Editing a minibinder against a PemK/MazF family toxin

The target is a type II toxin-antitoxin system PemK/MazF family toxin from Paenibacillaceae.

Target sequence: MGVTGQVKRGSIVYLSLDPTRGHEQGSFRPLLVVSDGFIQSNPGSTNAFIVPITTKDRSNVMKIPVPADIKVDGALVGKPEWTELSGFSIPNHARSVDLSARNAVVIGEVDPQSDFYLRSVTIVRAILA

Starting binder sequence: MSLKEIRKKRLKEFNEIAFLDPGDRIIFKALYKRAKDRGNEPALEVLMDFVEQLIEEEERRKQ

This is the structural model for those sequences.
Amino acid sequence: MGVTGQVKRGSIVYLSLDPTRGHEQGSFRPLLVVSDGFIQSNPGSTNAFIVPITTKDRSNVMKIPVPADIKVDGALVGKPEWTELSGFSIPNHARSVDLSARNAVVIGEVDPQSDFYLRSVTIVRAILA
Amino acid sequence: MSLKEIRKKRLKEFNEIAFLDPGDRIIFKALYKRAKDRGNEPALEVLMDFVEQLIEEEERRKQ
Repeated sequence: MGVTGQVKRGSIVYLSLDPTRGHEQGSFRPLLVVSDGFIQSNPGSTNAFIVPITTKDRSNVMKIPVPADIKVDGALVGKPEWTELSGFSIPNHARSVDLSARNAVVIGEVDPQSDFYLRSVTIVRAILA
Repeated sequence: MSLKEIRKKRLKEFNEIAFLDPGDRIIFKALYKRAKDRGNEPALEVLMDFVEQLIEEEERRKQ
């Protein structure tokens, strides 16, 4: 299995969304898992529905700030100084991602009852309605 | 001032934000209208919080 850690609703996973994967530094970023773990599509598939998190482009209209109290374990991805999540979730960029194919690493967790999680999902649902 | 009147005032200010890309404005307005038409108050609340952030950003830029 190419996923490190247990993926569940609210997990913060670290991976690259770059279409071309490799060992090079890419646009790796944290993602918020908003499905109830994996959304199984085939035997052994590890797809999850995610909302990306970014510190870039403050002009994005539908950004939701990450609160100050979300901890991450950056040591798990070679960034031991990275201990807190910062930036914004971008719910209108929500999508399905094969976490195993992208070697996802779970680095933290957000309470699915928290304001940050609920607001992020609220916008995802509003886009679909 | 009622919530409805507050939102109307903030949306008027939002429409006048100079740094916001016209495409972003159109997308926001479409989503807001859909949420309003469907009575989706949780979505309206989140969208208005973002409008407040943008208004504050514009005020900072004018200094």

However plausible, the structures and binding effects described here are computed predictions, not measurements.

What does p.Phe50His do in the binder's third helix? The starting design cannot be placed reliably on the target, so Phe50 has no known contacts.

Result: Predicted affinity is about the same, and the starting design remains the incumbent, the best so far. His50 lies against target Val61, Met62 and Lys63 and hydrogen-bonds to the backbone of Val61 and Lys63, without evident benefit.

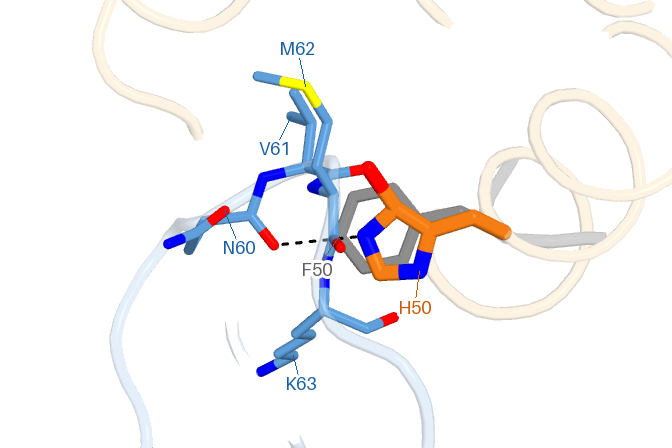
The edit p.Phe50His, with the old side chain gray, the new one orange, and target Asn60, Val61, Met62 and Lys63 blue. The close-ups each come from a single predicted structure, whose polar contacts are dashed; the description keeps to bonds found in a majority of the models.

How does p.Phe28Asp/p.Val46Met fare? It puts a charge in the binder's second helix and a longer side chain in the third, replacing residues with no established partners.

Result: The calculation disfavors the pair. The candidate's placement is uncertain too, and neither edit can be blamed alone.

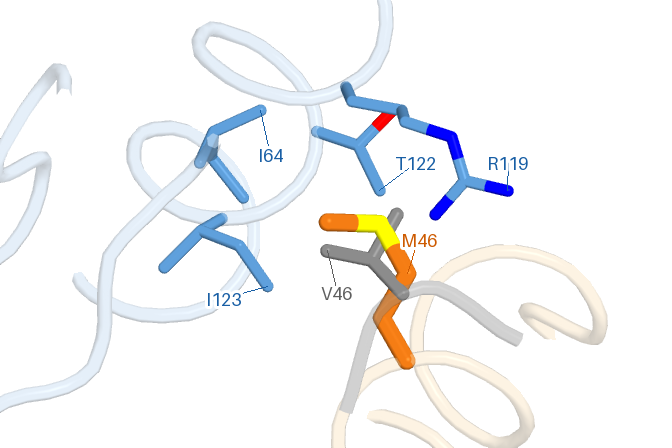
The edit p.Val46Met beside target Ile64, Arg119, Thr122 and Ile123.

What if p.Arg34Trp trades a positive charge in the second helix, its contacts unknown, for a large aromatic ring?

Result: Predicted binding is weaker. There is no trustworthy model of the complex to say why.

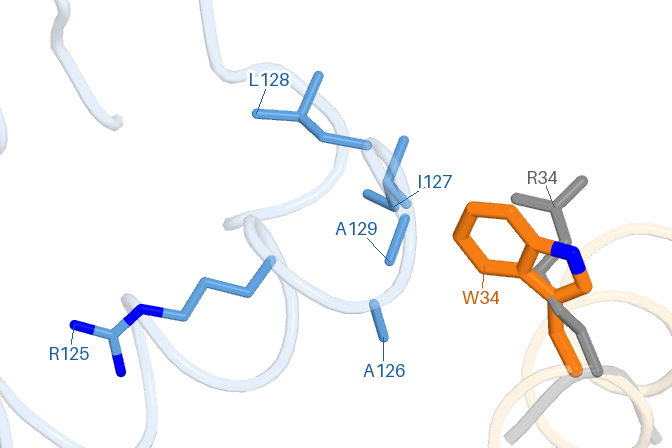
The edit p.Arg34Trp with target residues Arg125 through Ala129.

Does it matter if p.Arg38Met removes a charge one turn farther along, where the old contacts are equally unclear?

Result: The candidate is about level with the incumbent by the score. It still has no dependable position on the target and is set aside.

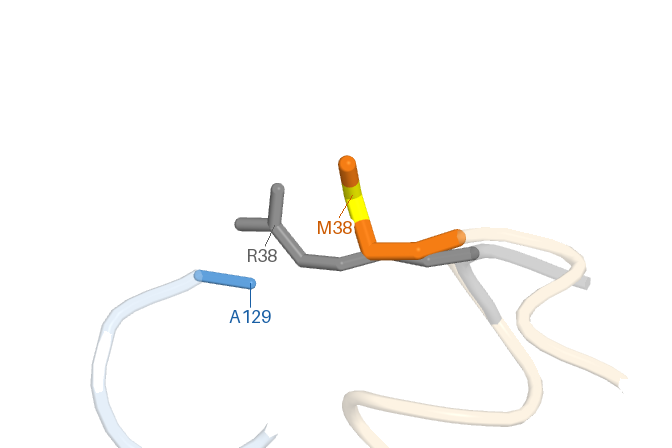
The edit p.Arg38Met near target Ala129.

What comes of p.Phe28Leu/p.Glu45Tyr, which takes a ring from the second helix and adds one to the third? Neither old residue has assignable contacts.

Result: Predicted affinity hardly moves, and the starting design stays. How the chains meet remains unresolved.

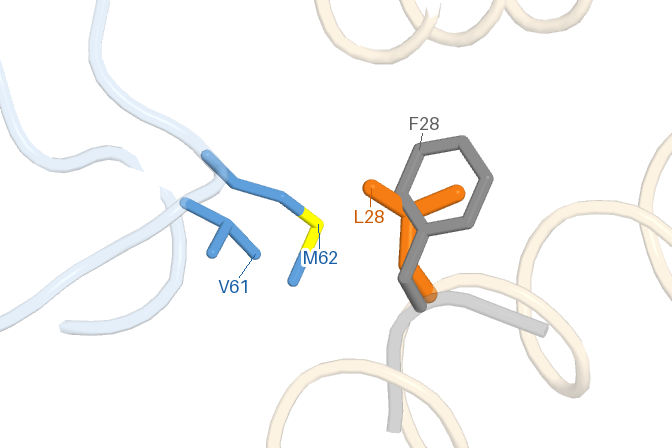
The edit p.Phe28Leu beside target Val61 and Met62.

What happens with p.Phe50Met, which replaces the ring, still without known partners, with a flexible nonpolar chain?

Result: Predicted affinity rises sharply, and this candidate becomes the incumbent. The binder now has a defined position, with Met50 against target Met62, Ile64 and Ile123. Methionine probably bends to fit this hydrophobic patch, where a target loop meets a helix, more readily than a rigid phenylalanine or histidine ring.

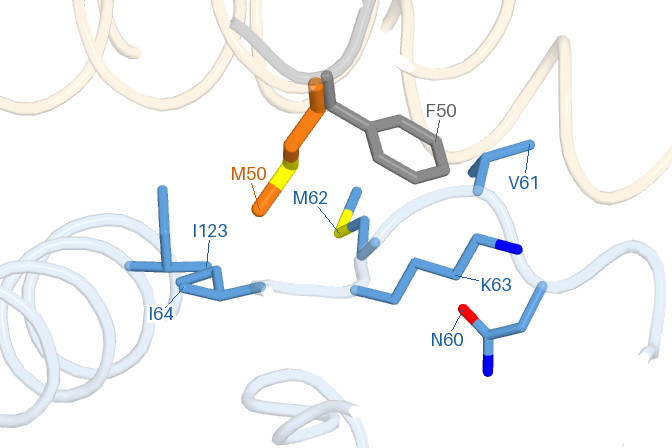
The edit p.Phe50Met with target Asn60 through Ile64 and Ile123.

How does p.Met50Gln compare? It offers a side chain of similar length with a polar tip where Met50 touches target Met62, Ile64 and Ile123.

Result: Predicted binding is far weaker. Gln50 touches only target Val61, and binder Phe28 loses target Met62, although binder Arg34 gains a hydrogen bond to the backbone of target Ala126. Flexibility alone seems insufficient, likely because an amide is costly to bury among nonpolar groups.

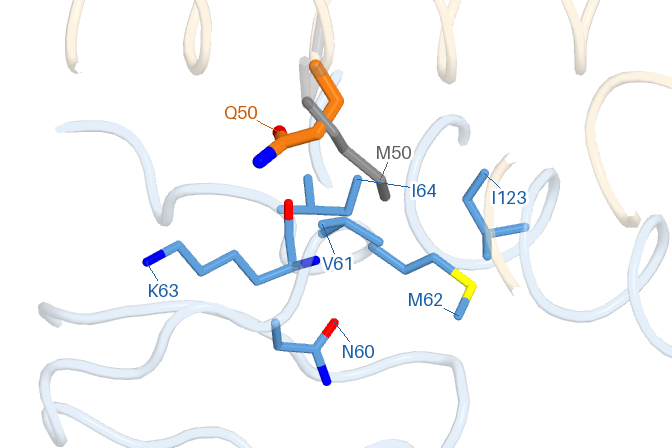
The edit p.Met50Gln with target Asn60 through Ile64 and Ile123.

What do the conservative edits p.Leu20Val/p.Arg34Lys do together? Binder Leu20, in a loop, rests on target Val61, while binder Arg34 hydrogen-bonds to the backbone of target Ala129.

Result: The calculation strongly favors the pair, and both edits join the incumbent. Val20 still meets target Val61, though binder Asp24 no longer does. Lys34 touches target Ala129 and hydrogen-bonds to the backbone of Ala126, Ile127 and Ala129. Its compact ammonium group may suit the carbonyls exposed at the end of the target helix, but the contributions of the two edits cannot be separated.

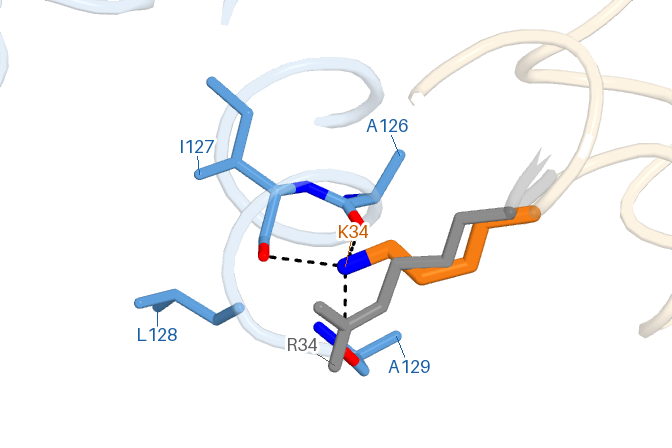
The edit p.Arg34Lys with target Ala126, Ile127, Leu128 and Ala129.

What follows from p.Asn40Phe, in the loop between the binder's second and third helices? The small, polar Asn40 only grazes target Ala126.

Result: The edit is predicted to impair binding severely. Phe40 reaches target Thr122, Arg125 and Ala126, so lost contact is not the explanation. Perhaps asparagine supports a turn that phenylalanine adopts less easily.

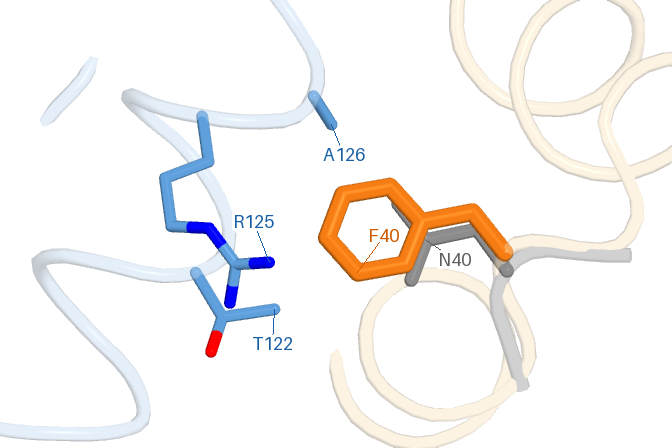
The edit p.Asn40Phe near target Thr122, Arg125 and Ala126.

And p.Gln53Met, which makes a third-helix residue nonpolar where it leans on target Pro65?

Result: Predicted binding is essentially unchanged, so the incumbent keeps Gln53. Met53 retains target Pro65 and adds Lys63 and Phe88, suggesting that extra packing here is worth little.

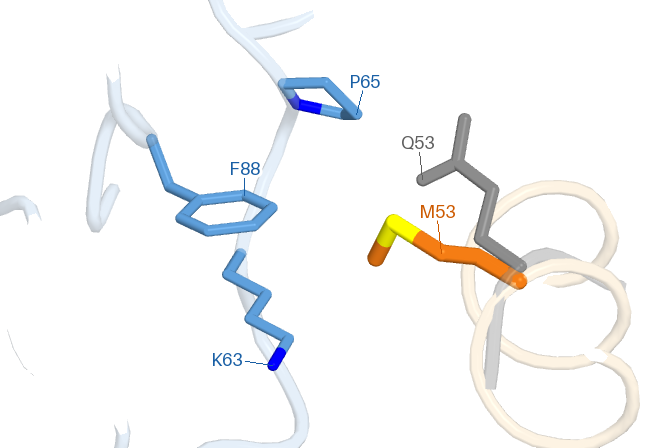
The edit p.Gln53Met with target Lys63, Pro65 and Phe88.

What is the effect of p.Phe19Asp? It puts a small acid in the binder's first loop, replacing a ring that just brushes target Arg58.

Result: Predicted affinity rises, and Asp19 is carried forward. Binder Asp19 and Asp21 each gain a backbone hydrogen bond with target Asn60, Asp21 settles against target Arg58, and binder Asp24 hydrogen-bonds to target Ser59. Binder Val20 and Phe28 lose target Val61, and binder Leu31 loses target Met62. The loop appears to reseat itself, exchanging some nonpolar contact for a polar network.

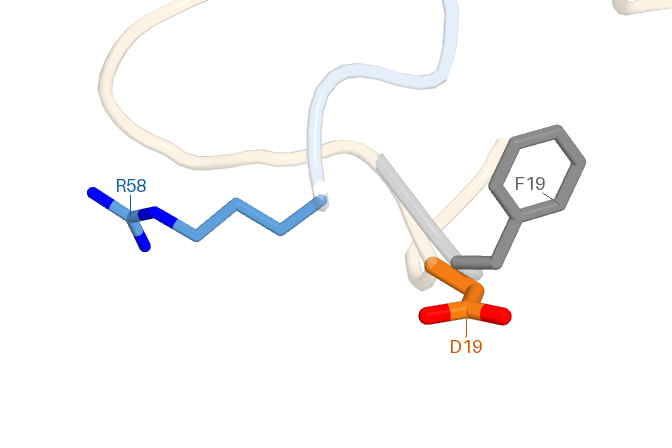
The edit p.Phe19Asp beside target Arg58.

How does the third helix take the larger side chains of p.Ala43Met/p.Leu54Phe? Ala43 scarcely reaches target Thr122, Ile123 and Ala126, and Leu54 sits against target Asn60 and Val61.

Result: This candidate is far inferior by the score. Met43 meets target Thr122 and Ile123, and Phe54 spans target Ser59 through Val61. Binder Asp21 and Asp24 find new hydrogen bonds to target Ser59 and Asn92, respectively, but Asp19 and Asp21 lose theirs to target Asn60, and Asp21 stops resting on target Arg58. Bulk from either edit, or both, may displace the binder's loop.

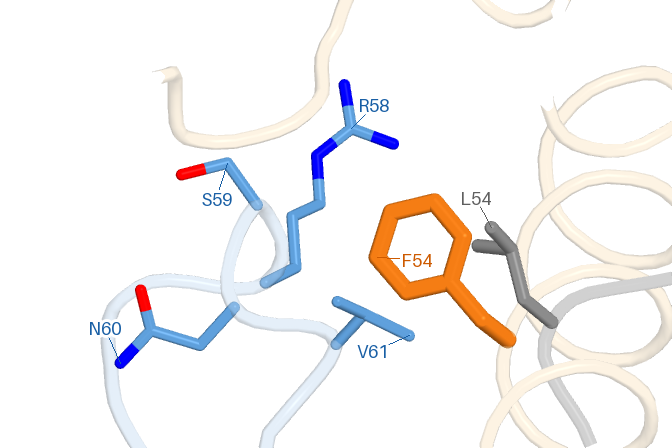
The edit p.Leu54Phe with target Arg58, Ser59, Asn60 and Val61.

What about p.Met50Asp, a short acid in place of a residue that now contacts target Val61 through Ile64 and Ile123?

Result: Predicted affinity falls steeply. Asp50 touches target Val61 and hydrogen-bonds to the backbone of Met62, but misses both isoleucines. Binder Asp21 and Asp24 also lose contacts along target Arg58 through Asn60. A carboxylate probably leaves the hydrophobic patch unfilled while paying heavily to shed water.

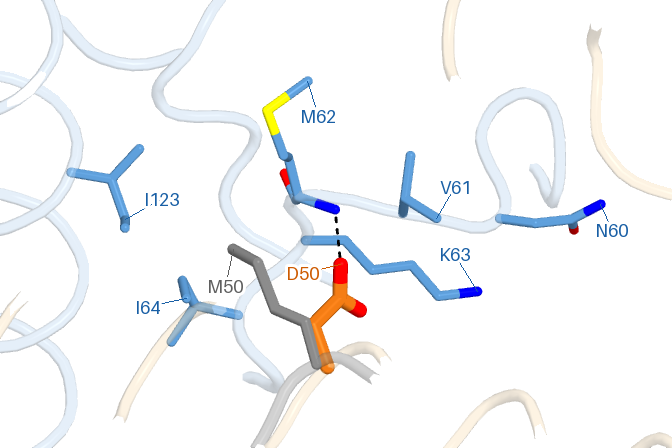
The edit p.Met50Asp with target Asn60 through Ile64 and Ile123.

What happens when p.Asp21Pro stiffens the binder's first loop? Asp21 lies against target Arg58 and Ser59, with a salt bridge to Arg58 and a backbone hydrogen bond to Asn60.

Result: The edit is predicted to impair binding. Pro21 merely skims target Ser59. Binder Asp19 loses its bond to target Asn60 and binder Asp24 leaves target Ser59, though binder Phe28 regains target Val61. Proline has neither a charge nor a backbone NH, which likely unsettles the polar network.

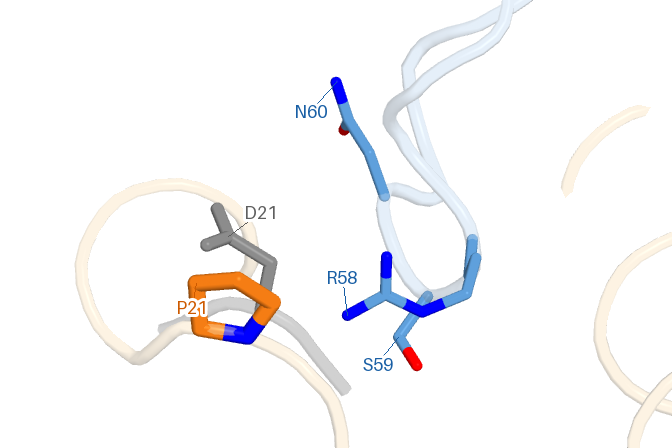
The edit p.Asp21Pro near target Arg58, Ser59 and Asn60.

How does p.Asp24Met play out early in the second helix? Asp24 touches target Ser59, Val61 and Met62, and hydrogen-bonds to Ser59 and the backbone of Asn60 through Met62.

Result: The calculation disfavors it. Met24 rests on target Asn60 and Met62 without those bonds. Binder Phe28 regains target Val61, but binder Asp19 and Asp21 lose their bonds to target Asn60, and Asp21 its packing against target Arg58. The carboxylate seems to anchor this loop by accepting hydrogen bonds, a role that methionine fills poorly.

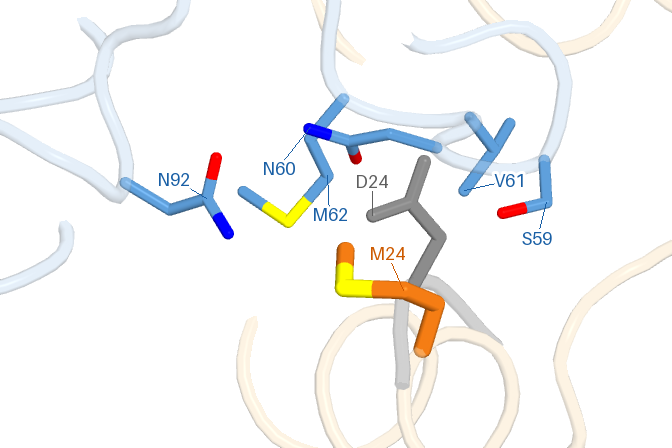
The edit p.Asp24Met with target Ser59 through Met62 and Asn92.

What does p.Val46Met do on its own? In the incumbent, Val46 sits against Arg119, Thr122 and Ile123 on the target helix.

Result: Predicted binding is much weaker, and the binder can no longer be placed reliably. There are no new contacts to interpret, but the gap between the helices may be too tight for a longer side chain.

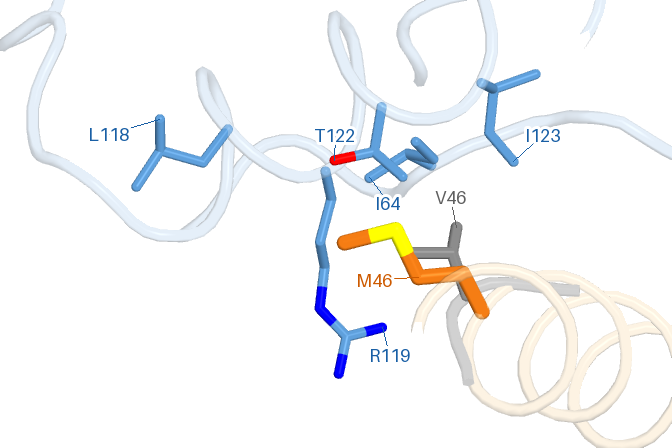
The edit p.Val46Met with target Ile64, Leu118, Arg119, Thr122 and Ile123.

How does p.Met50Phe, restoring the original residue, behave now that other positions have changed? Met50 contacts target Val61 through Ile64 and Ile123.

Result: By the score, the candidate is far inferior, although Phe50 touches the same target residues. Binder Phe28 and Arg38 pick up target Val61 and Ala129, respectively, while binder Asp19 and Asp21 lose hydrogen bonds to target Asn60, and Asp24 to target Ser59. The rigid ring may fit only by shifting the neighboring polar contacts out of line.

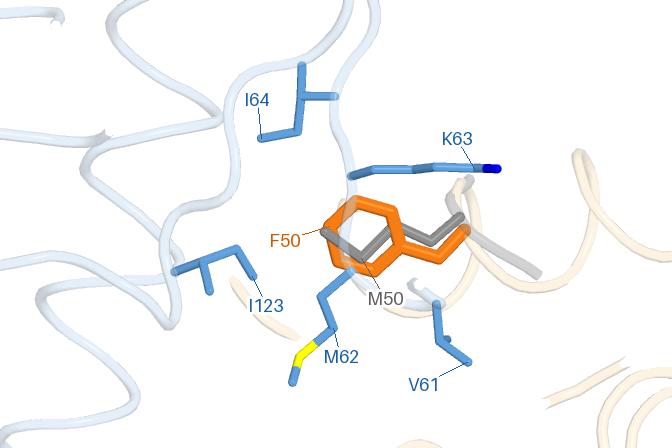
The edit p.Met50Phe with target Val61 through Ile64 and Ile123.

What does p.Phe28Asp do alone, putting an acid where the binder's ring lies against target Met62?

Result: Predicted affinity falls greatly, and no dependable arrangement of the complex emerges. The charge may remove nonpolar cover from target Met62 or disturb the binder's own packing, but there are no contacts to settle the matter.

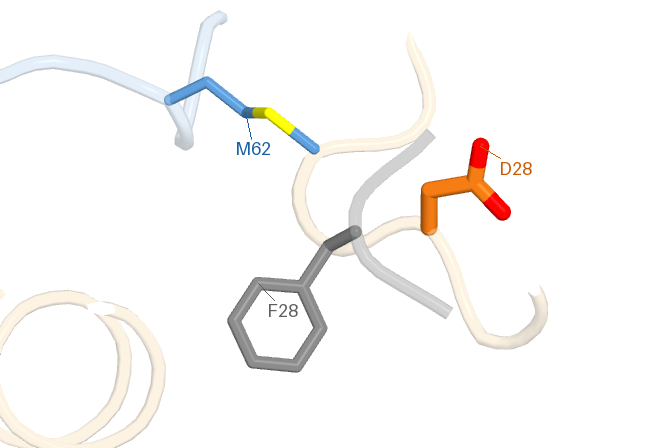
The edit p.Phe28Asp beside target Met62.

The best design overall carries p.Phe19Asp/p.Leu20Val/p.Arg34Lys/p.Phe50Met. Its predicted binding is far stronger than that of the starting design, and its interface is modelled with confidence.

Final binder sequence: MSLKEIRKKRLKEFNEIADVDPGDRIIFKALYKKAKDRGNEPALEVLMDMVEQLIEEEERRKQ

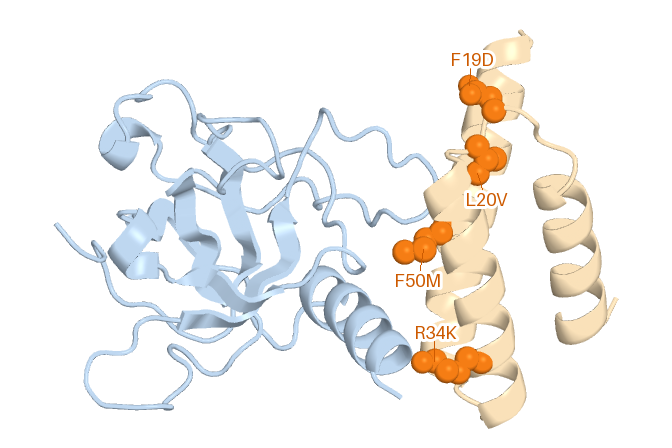
The whole final complex, with the target pale blue, the binder pale orange and the side chains that differ from the start as orange spheres.

The predictions favor a binder with a closely fitted nonpolar center over target Met62, Ile64 and Ile123. At binder position 50 they prefer flexible, hydrophobic methionine to a ring, an amide or an acid. Around it they favor a hydrophobic Phe28 against target Met62 and a compact Val46 against the target helix. Binder Leu31 and Leu47 add to this surface in the model, though neither is tested.

Beside that center, the predictions favor aspartates at binder positions 19, 21 and 24, which form a polar network with the target loop from Arg58 to Met62. Binder Lys34 meets the backbone at the target's C-terminus, although its benefit is seen only together with Val20. Modelled salt bridges from binder Asp49 to target Arg119 and from binder Glu57 to target Lys63 are also present but untested.

The calculations argue against polar groups in the nonpolar center, proline at binder position 21, methionine at 24, and added bulk at 40, at 46, or at 43 and 54 together. Touching more of this target does not by itself raise predicted affinity; the favored binder fills the hydrophobic patch while keeping the neighboring hydrogen bonds intact.